Designing a minibinder for a cupin type-2 domain-containing protein

The starting design is a 64-residue minibinder set against a cupin type-2 domain-containing protein. All structures and binding outcomes here are computed predictions, not measurements.

Target sequence: MQKINSDSLKPRRWRSPKRKYGASLQELSVALGRDDKSTDLLARHPFDVSIVTLAPGQTFCPLHAHDAQWEFYHVIAGQGVAREIESETKVGPGDAFLFRPGEAHQLRNDSDTDFIYYVIADNPVSDHAYYPDSKKWIVSQPEQQLIRSEPIDYFDGEE

Starting binder: GKVVVDYEMYSPYEHAVFPMPIELPLVNGKLSPEDRDNVRELIEILEDQGQSPEAVARLRALLQ

Backbone model:
Amino acid sequence: MQKINSDSLKPRRWRSPKRKYGASLQELSVALGRDDKSTDLLARHPFDVSIVTLAPGQTFCPLHAHDAQWEFYHVIAGQGVAREIESETKVGPGDAFLFRPGEAHQLRNDSDTDFIYYVIADNPVSDHAYYPDSKKWIVSQPEQQLIRSEPIDYFDGEE
Amino acid sequence: GKVVVDYEMYSPYEHAVFPMPIELPLVNGKLSPEDRDNVRELIEILEDQGQSPEAVARLRALLQ
Repeated sequence: MQKINSDSLKPRRWRSPKRKYGASLQELSVALGRDDKSTDLLARHPFDVSIVTLAPGQTFCPLHAHDAQWEFYHVIAGQGVAREIESETKVGPGDAFLFRPGEAHQLRNDSDTDFIYYVIADNPVSDHAYYPDSKKWIVSQPEQQLIRSEPIDYFDGEE
Repeated sequence: GKVVVDYEMYSPYEHAVFPMPIELPLVNGKLSPEDRDNVRELIEILEDQGQSPEAVARLRALLQ
């Protein structure tokens, strides 16, 4: 058995350049040896598990939907909002919810106290995400990049 | 004037590194007090992640 206490993890912070987005994370599965860059399932692990803290006014990331990934949430403390395409839901301690592939979501803290939750995601070997507000995709092959789509005919450029 | 600093930041949830340029307005060659606090926080985050040492050096120079 490998064991850690989340109190022993220095939170890993990130923030967008204009400070619209940001969070602090205690990456539990990473601390237990998860290697997200491995294609070996034993090293990659089937799940990614973190504790997220959103300070007052923080939004975690842009609204997005994964092609393959499932995300499960369980609120530990405080309260916030789960935004979807056409709705927002208030969430608080003890609430559990999930987002299936194709379900766009964004979490934010609209309160004056910290909003703290578990997030558990499965770990599909192949995935990509769509950002409805900016109409762009993140893709990983041939390299990780953000793109916009332009529908074209299958044989365009082939003949 | 302004300064643009190109840096990359690891997203712990996406497990990916993203380019995240920052534009910093200068008044008489100096950052505002708010932007100085922003730059200090950004330096801490980048150093904690081990990301973008050249960008960190440029950002520290703006605080001098």

The binder lies along the target strand running from R12 to R15. From the binder's first strand, M9 rests on target W14 and R15, and Y10 on target R12. The following loop places P12 against target W14 and L25, and Y13 against target F60. In the second strand, F18 meets target I138 and Q144. The binder's first helix pairs E34, E41, E44 and D48 with target lysine and arginine side chains, while its I45 lies against target R13 and R15.

Each variant is compared with the reference, the best design so far. Mutations always name binder residues.

1. Is the predicted effect of D6→E on affinity positive, negative, or null? Result: Null. Neither acid keeps steady contact with the target from this first-strand position, so the extra methylene probably has little to act on.

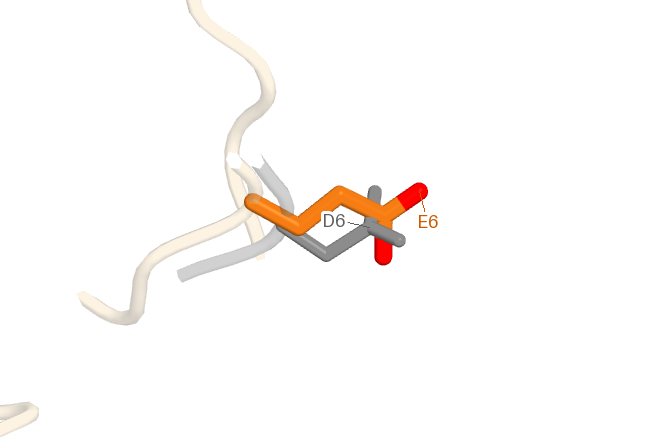
D6→E, with no target residue near enough to draw; close-ups show the old side chain in gray, the new in orange and target residues in blue. Dashes in these pictures mark polar contacts in a single prediction; some don't hold up in repeat predictions, and the text doesn't count them.

2. Does F18→G compromise predicted recognition of the target? Result: No, recognition is about the same. Glycine gives up the ring's packing on target I138 and Q144, and binder H15 loses its hydrogen bond to target D48. These contacts appear dispensable here.

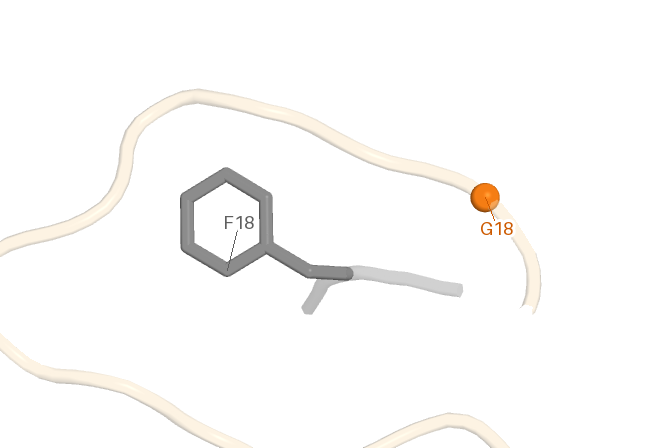
F18→G, with the old binder overlaid on the new pose and no target residue near enough to draw.

3. What happens to predicted binding in the E14→Q variant? Result: It likely stays put. The loop glutamate only grazes target Y131, whereas the neutral amide hydrogen-bonds to it. Such a bond may merely replace one made with water.

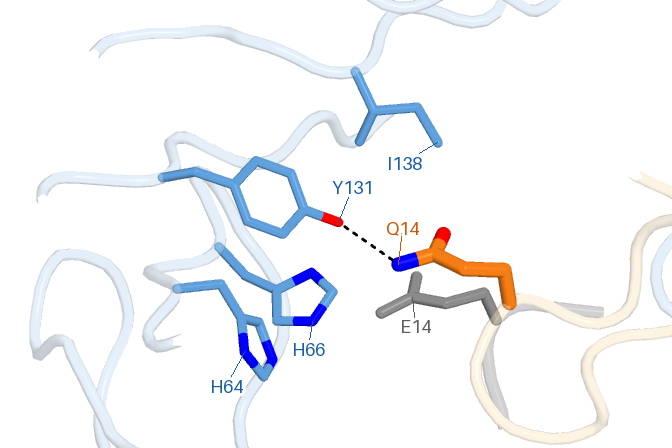
E14→Q beside target H64, H66, Y131 and I138.

4. Is the I45→Q variant worth synthesizing for tighter binding? Result: No, it is predicted to bind worse. Isoleucine in the first helix lies against target R13 and R15, and with glutamine no reliable pose emerges. Arginine has a hydrocarbon stem beneath its charged tip, which may prefer a nonpolar neighbor.

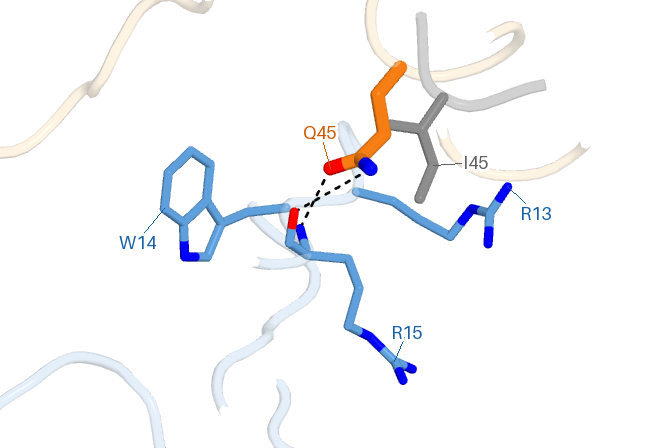
I45→Q beside target R13, W14 and R15.

5. Is the modelled effect of E14→Y on affinity positive, negative, or null? Result: Null. Like glutamine, tyrosine turns a faint touch on target Y131 into a hydrogen bond. Binder Y13 also gains packing and a hydrogen bond with target H64, and binder H15 bonds to target E27. More contacts need not mean a better design.

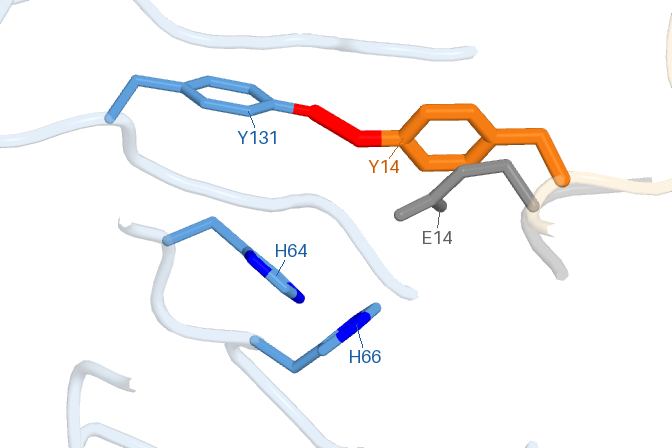
E14→Y beside target H64, H66 and Y131.

6. Do Y13→M and F18→Y together compromise predicted recognition? Result: No, recognition is essentially unaffected. Methionine keeps the loop's contact with target F60 and adds C61. Tyrosine at 18 packs on and hydrogen-bonds to target Q144, but leaves I138. Both retain bulky, largely nonpolar side chains, which may explain the tolerance.

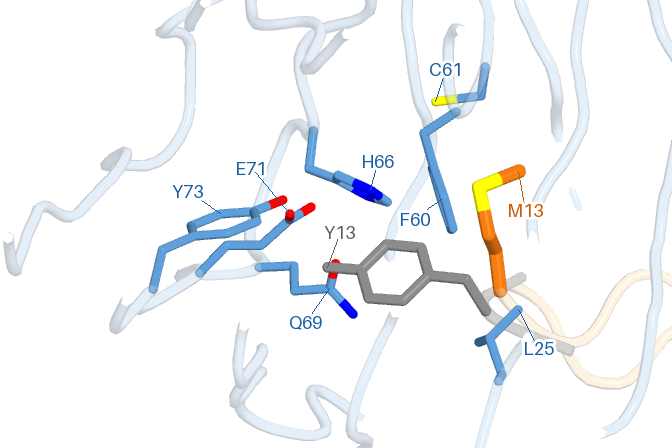
Y13→M with surrounding target residues, including L25, F60, C61 and H66.

7. What happens to expected binding in the H15→K variant? Result: It likely stays put. The loop histidine rests on target D36 and hydrogen-bonds to target D48. Lysine leaves D36 and forms a salt bridge with that same D48, perhaps an even trade.

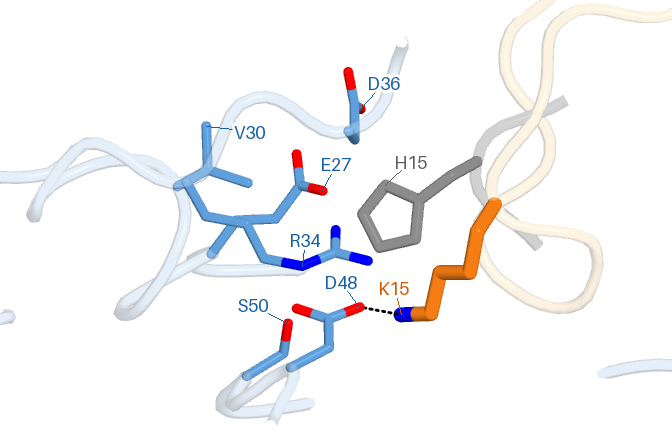
H15→K near target E27, R34, D36 and D48.

8. Is the variant combining Y13→R and I45→W worth making for tighter binding? Result: No, it is predicted to bind far worse. No dependable pose remains to replace the packing of Y13 on target F60 and of I45 on target R13 and R15. Arginine brings charge to a nonpolar contact and tryptophan may crowd the helix face, but their effects cannot be separated.

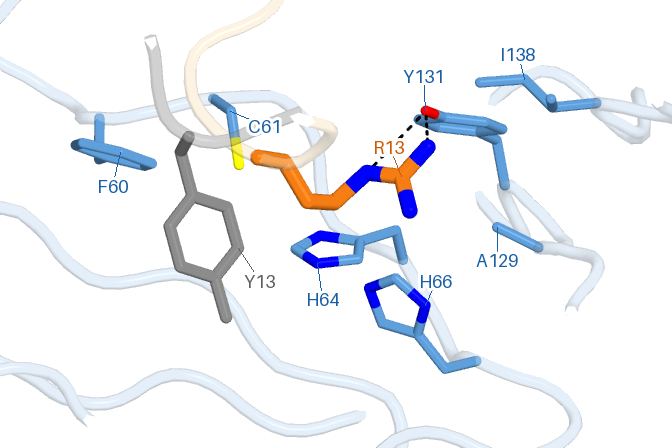
Y13→R near target F60, C61, H66 and Y131.

9. Is the computed effect of P21→K on affinity positive, negative, or null? Result: Positive, and this variant becomes the reference. Both residues only brush target P17, so the contacts do not explain the gain. Proline lacks a backbone NH and often fits strands poorly, so replacing it may help the binder's second strand.

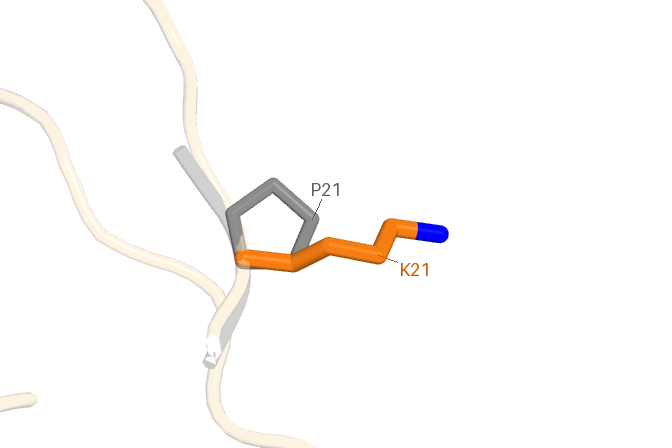
P21→K, with no target residue near enough to draw.

10. Does F18→Q compromise modelled recognition? Result: No, recognition holds level. Packing against target I138 and Q144 gives way to a hydrogen bond with Q144. As with glycine, the binder seems able to manage without a ring here.

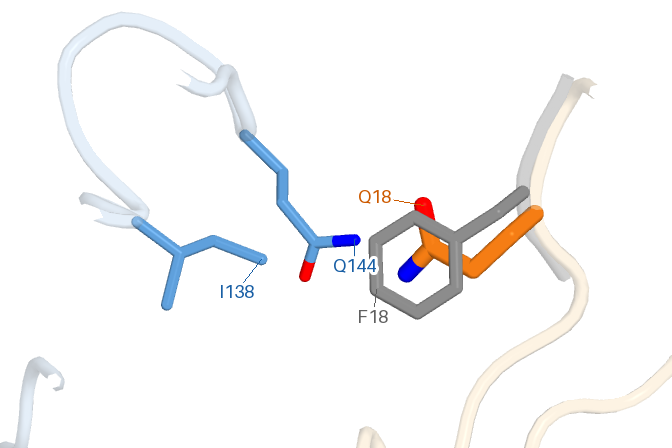
F18→Q beside target I138 and Q144.

11. What happens to predicted binding in the N38→E variant? Result: It likely goes down. In the first helix, asparagine hydrogen-bonds to target R15 and leans on R19. Glutamate keeps the R19 contact and a backbone hydrogen bond with R15, and adds a salt bridge to R15. That looks favorable, so the contacts leave the loss unexplained.

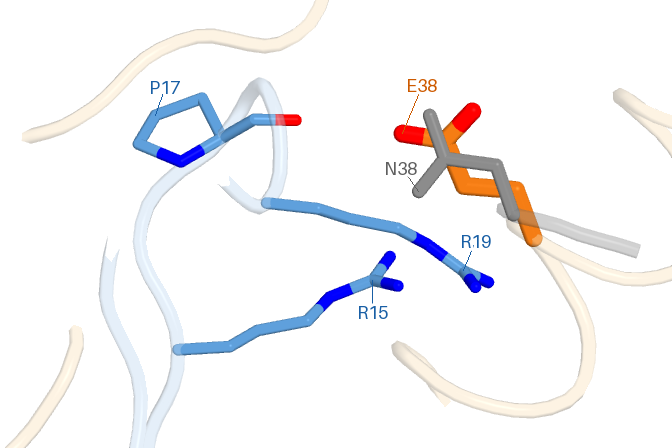
N38→E beside target R15, P17 and R19.

12. Is the variant with Y13→I and E44→D worth synthesizing for tighter binding? Result: Probably not; predicted binding looks unchanged. In the current reference, tyrosine touches target F60 and C61, while isoleucine keeps only C61. On the helix, aspartate preserves glutamate's salt bridge to target R13. Each mutation retains part of the old chemistry.

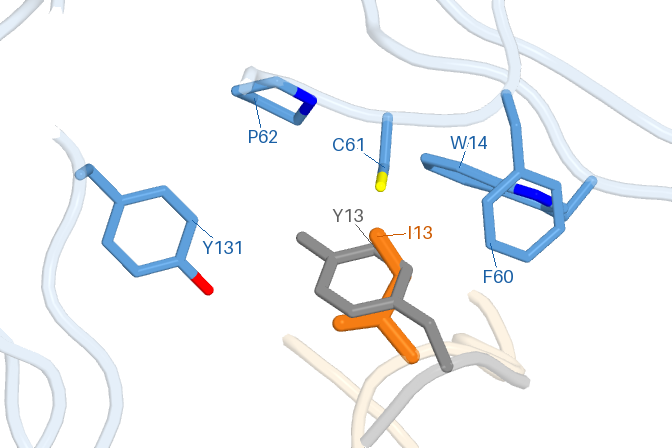
Y13→I near target W14, F60, C61, P62 and Y131.

13. Is the predicted effect of H15→R with L42→V positive, negative, or null? Result: Null. Arginine leaves target D36, forms salt bridges with target E27 and D48 and hydrogen-bonds to S50, but approaches the like-charged R34. The shorter valine loses leucine's contact with target R15. Elsewhere, binder N38 bonds to the backbone of target P17, and binder I45 reaches target W14. Gains and losses may cancel.

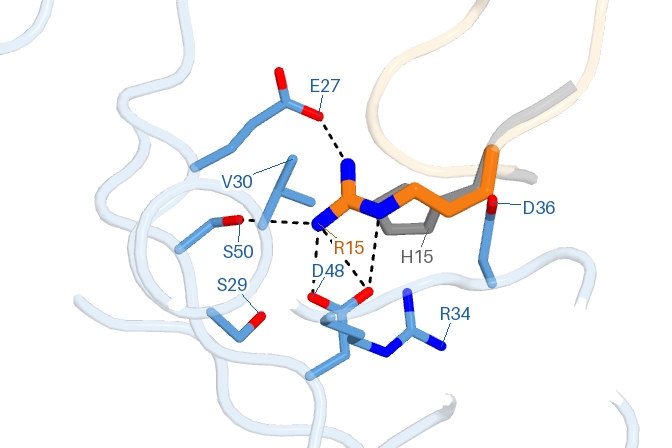
H15→R near target E27, R34, D36, D48 and S50.

14. Does E41→K compromise predicted recognition? Result: Yes, severely. The helix glutamate forms a salt bridge with target R15, and with lysine the complex has no trustworthy pose. Reversing the charge probably turns attraction into repulsion beside target R15 and R19.

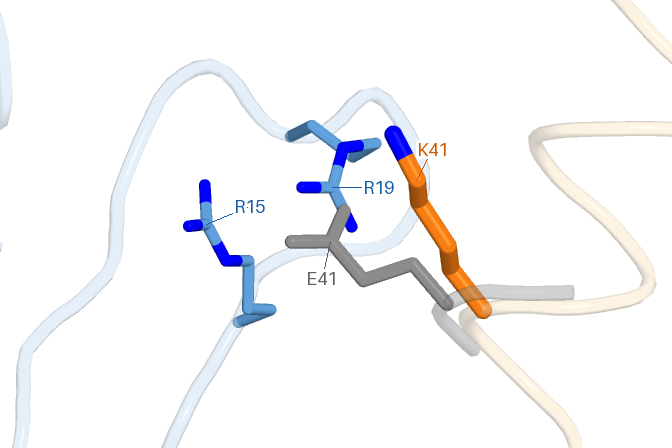
E41→K beside target R15 and R19.

15. What happens to computed binding with A16→S and D48→E? Result: It likely stays put. In the loop, serine hydrogen-bonds to target Q144, which alanine hardly reaches. On the helix, the longer acid keeps the salt bridge to target R13 but drops the one to K10, possibly offsetting the new bond.

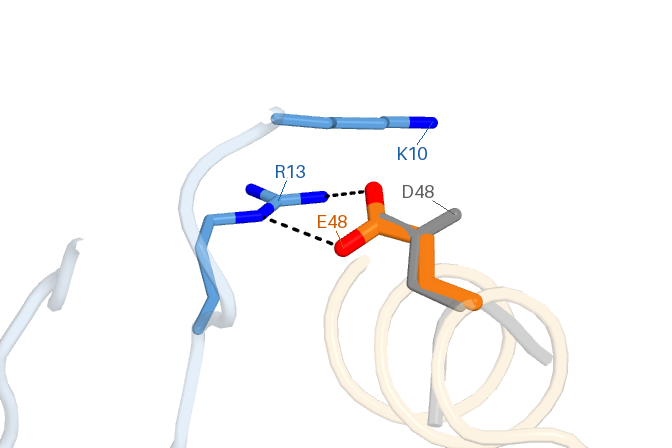
D48→E beside target K10 and R13.

16. Is E44→D alone worth synthesizing for tighter binding? Result: Probably not; modelled binding looks unchanged. Either acid forms a salt bridge with target R13, so the difference in reach seems unimportant.

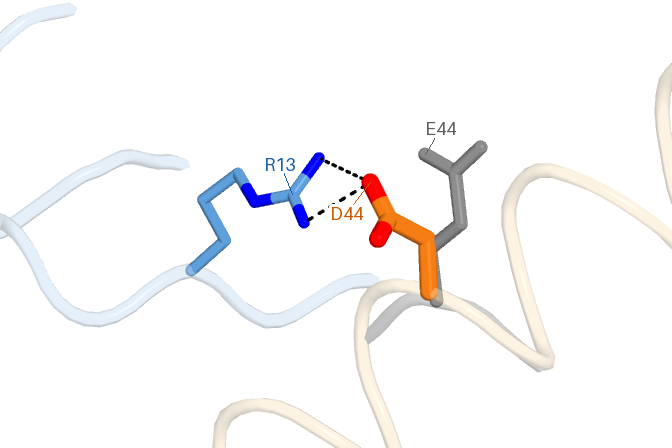
E44→D beside target R13.

17. Is the expected effect of Y7→H with E44→D on affinity positive, negative, or null? Result: Negative. Aspartate again holds target R13, while histidine loses tyrosine's light touch on target S16 and P17. Since E44→D alone is neutral, Y7→H is the likelier cause. So faint a contact explains little, and tyrosine may instead support the binder's fold from the first strand.

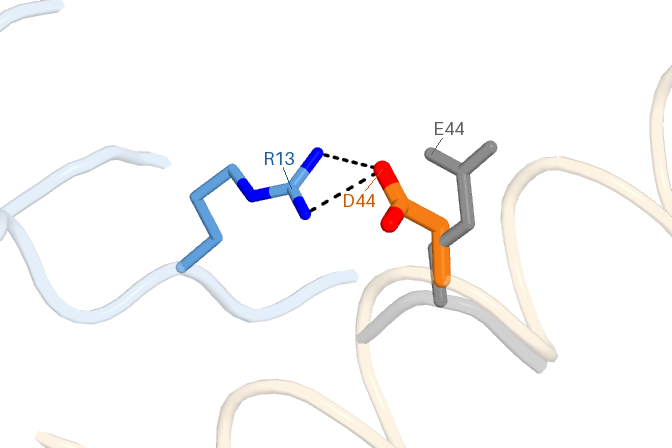
E44→D, here accompanied by Y7→H, beside target R13.

18. Does Y10→D compromise predicted recognition? Result: No, recognition improves greatly, and this becomes the reference, retaining K21. Tyrosine rests on target R12, whereas aspartate only skims R12 and W14, and the pose shifts. Binder S11 gains a backbone hydrogen bond with target R12, binder P12 meets target C61, and binder Y13 moves from target F60 to H66. Binder H15 loses its bond to target D48. A small acid beside the arginine may let the loop settle more favorably.

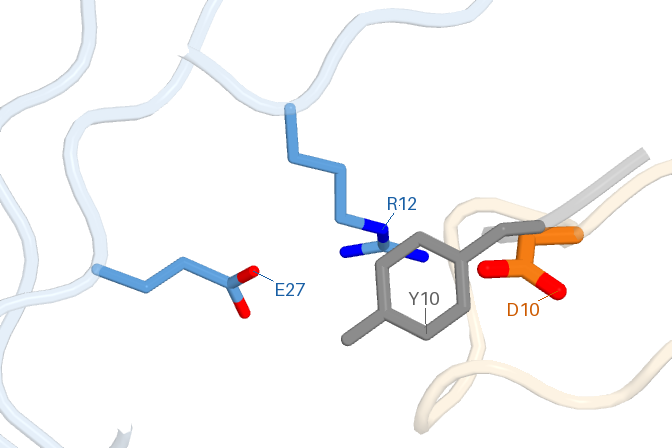
Y10→D beside target R12 and E27.

19. What happens to predicted binding with M9→A and E44→S? Result: It likely goes up, and both mutations join the reference. Alanine gives up methionine's packing on target W14, and serine replaces the salt bridge to target R13 with a hydrogen bond. Binder E14 gains a backbone hydrogen bond with target R12, while binder H15 loses its bond to that residue. Smaller side chains may ease the fit, but neither mutation can be credited alone.

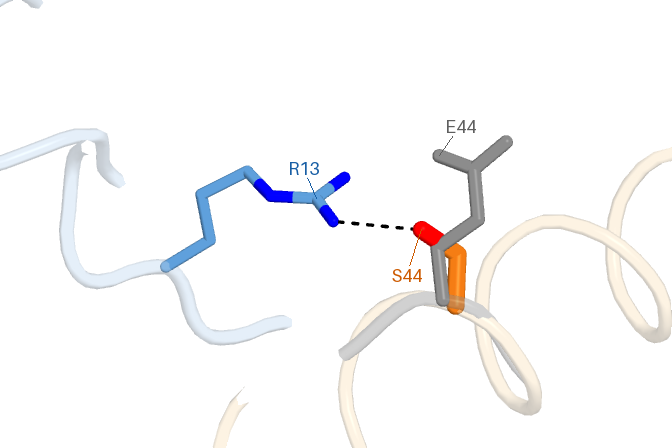
E44→S beside target R13.

This last variant is the best overall. It carries M9→A, Y10→D, P21→K and E44→S, has a confidently modelled interface, and is predicted to bind far better than the start.

Final binder: GKVVVDYEADSPYEHAVFPMKIELPLVNGKLSPEDRDNVRELISILEDQGQSPEAVARLRALLQ

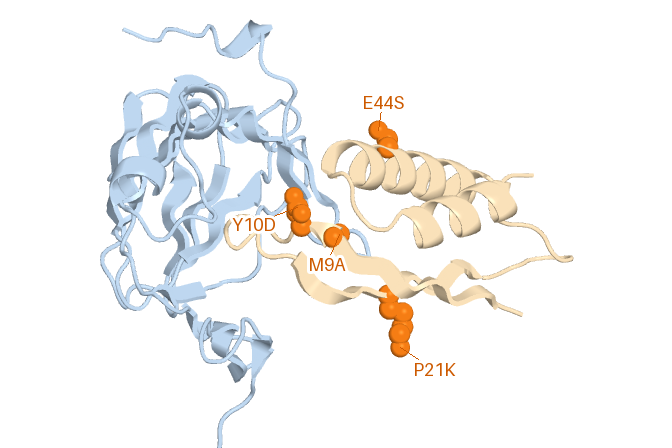
The final complex, with the target in pale blue, the binder in pale orange and side chains that differ from the start as orange spheres.

The predictions favor a binder that complements the target's basic stretch from K10 to R19. In the final model, binder D10 forms a salt bridge with target R12, binder E41 with target R15 and R19, and binder D48 with target K10 and R13. Binder S11 and E14 add backbone hydrogen bonds with target R12. Acids are not favored everywhere, however: position 38 does better with asparagine, and serine serves at 44 alongside alanine at 9.

Nonpolar contacts complete the interface, with binder I45 on target R13 and W14, binder P12 on target W14 and C61, and binder Y13 on target H66, A129 and I138. The predictions also prefer lysine to proline at 21 and suggest keeping Y7. Binder positions 6, 14, 15 and 18 tolerate the changes tried, though only before the pose shifts. They argue against glutamate at 38, glutamine at 45 and histidine at 7, and most strongly against lysine at 41 or arginine at 13 combined with tryptophan at 45.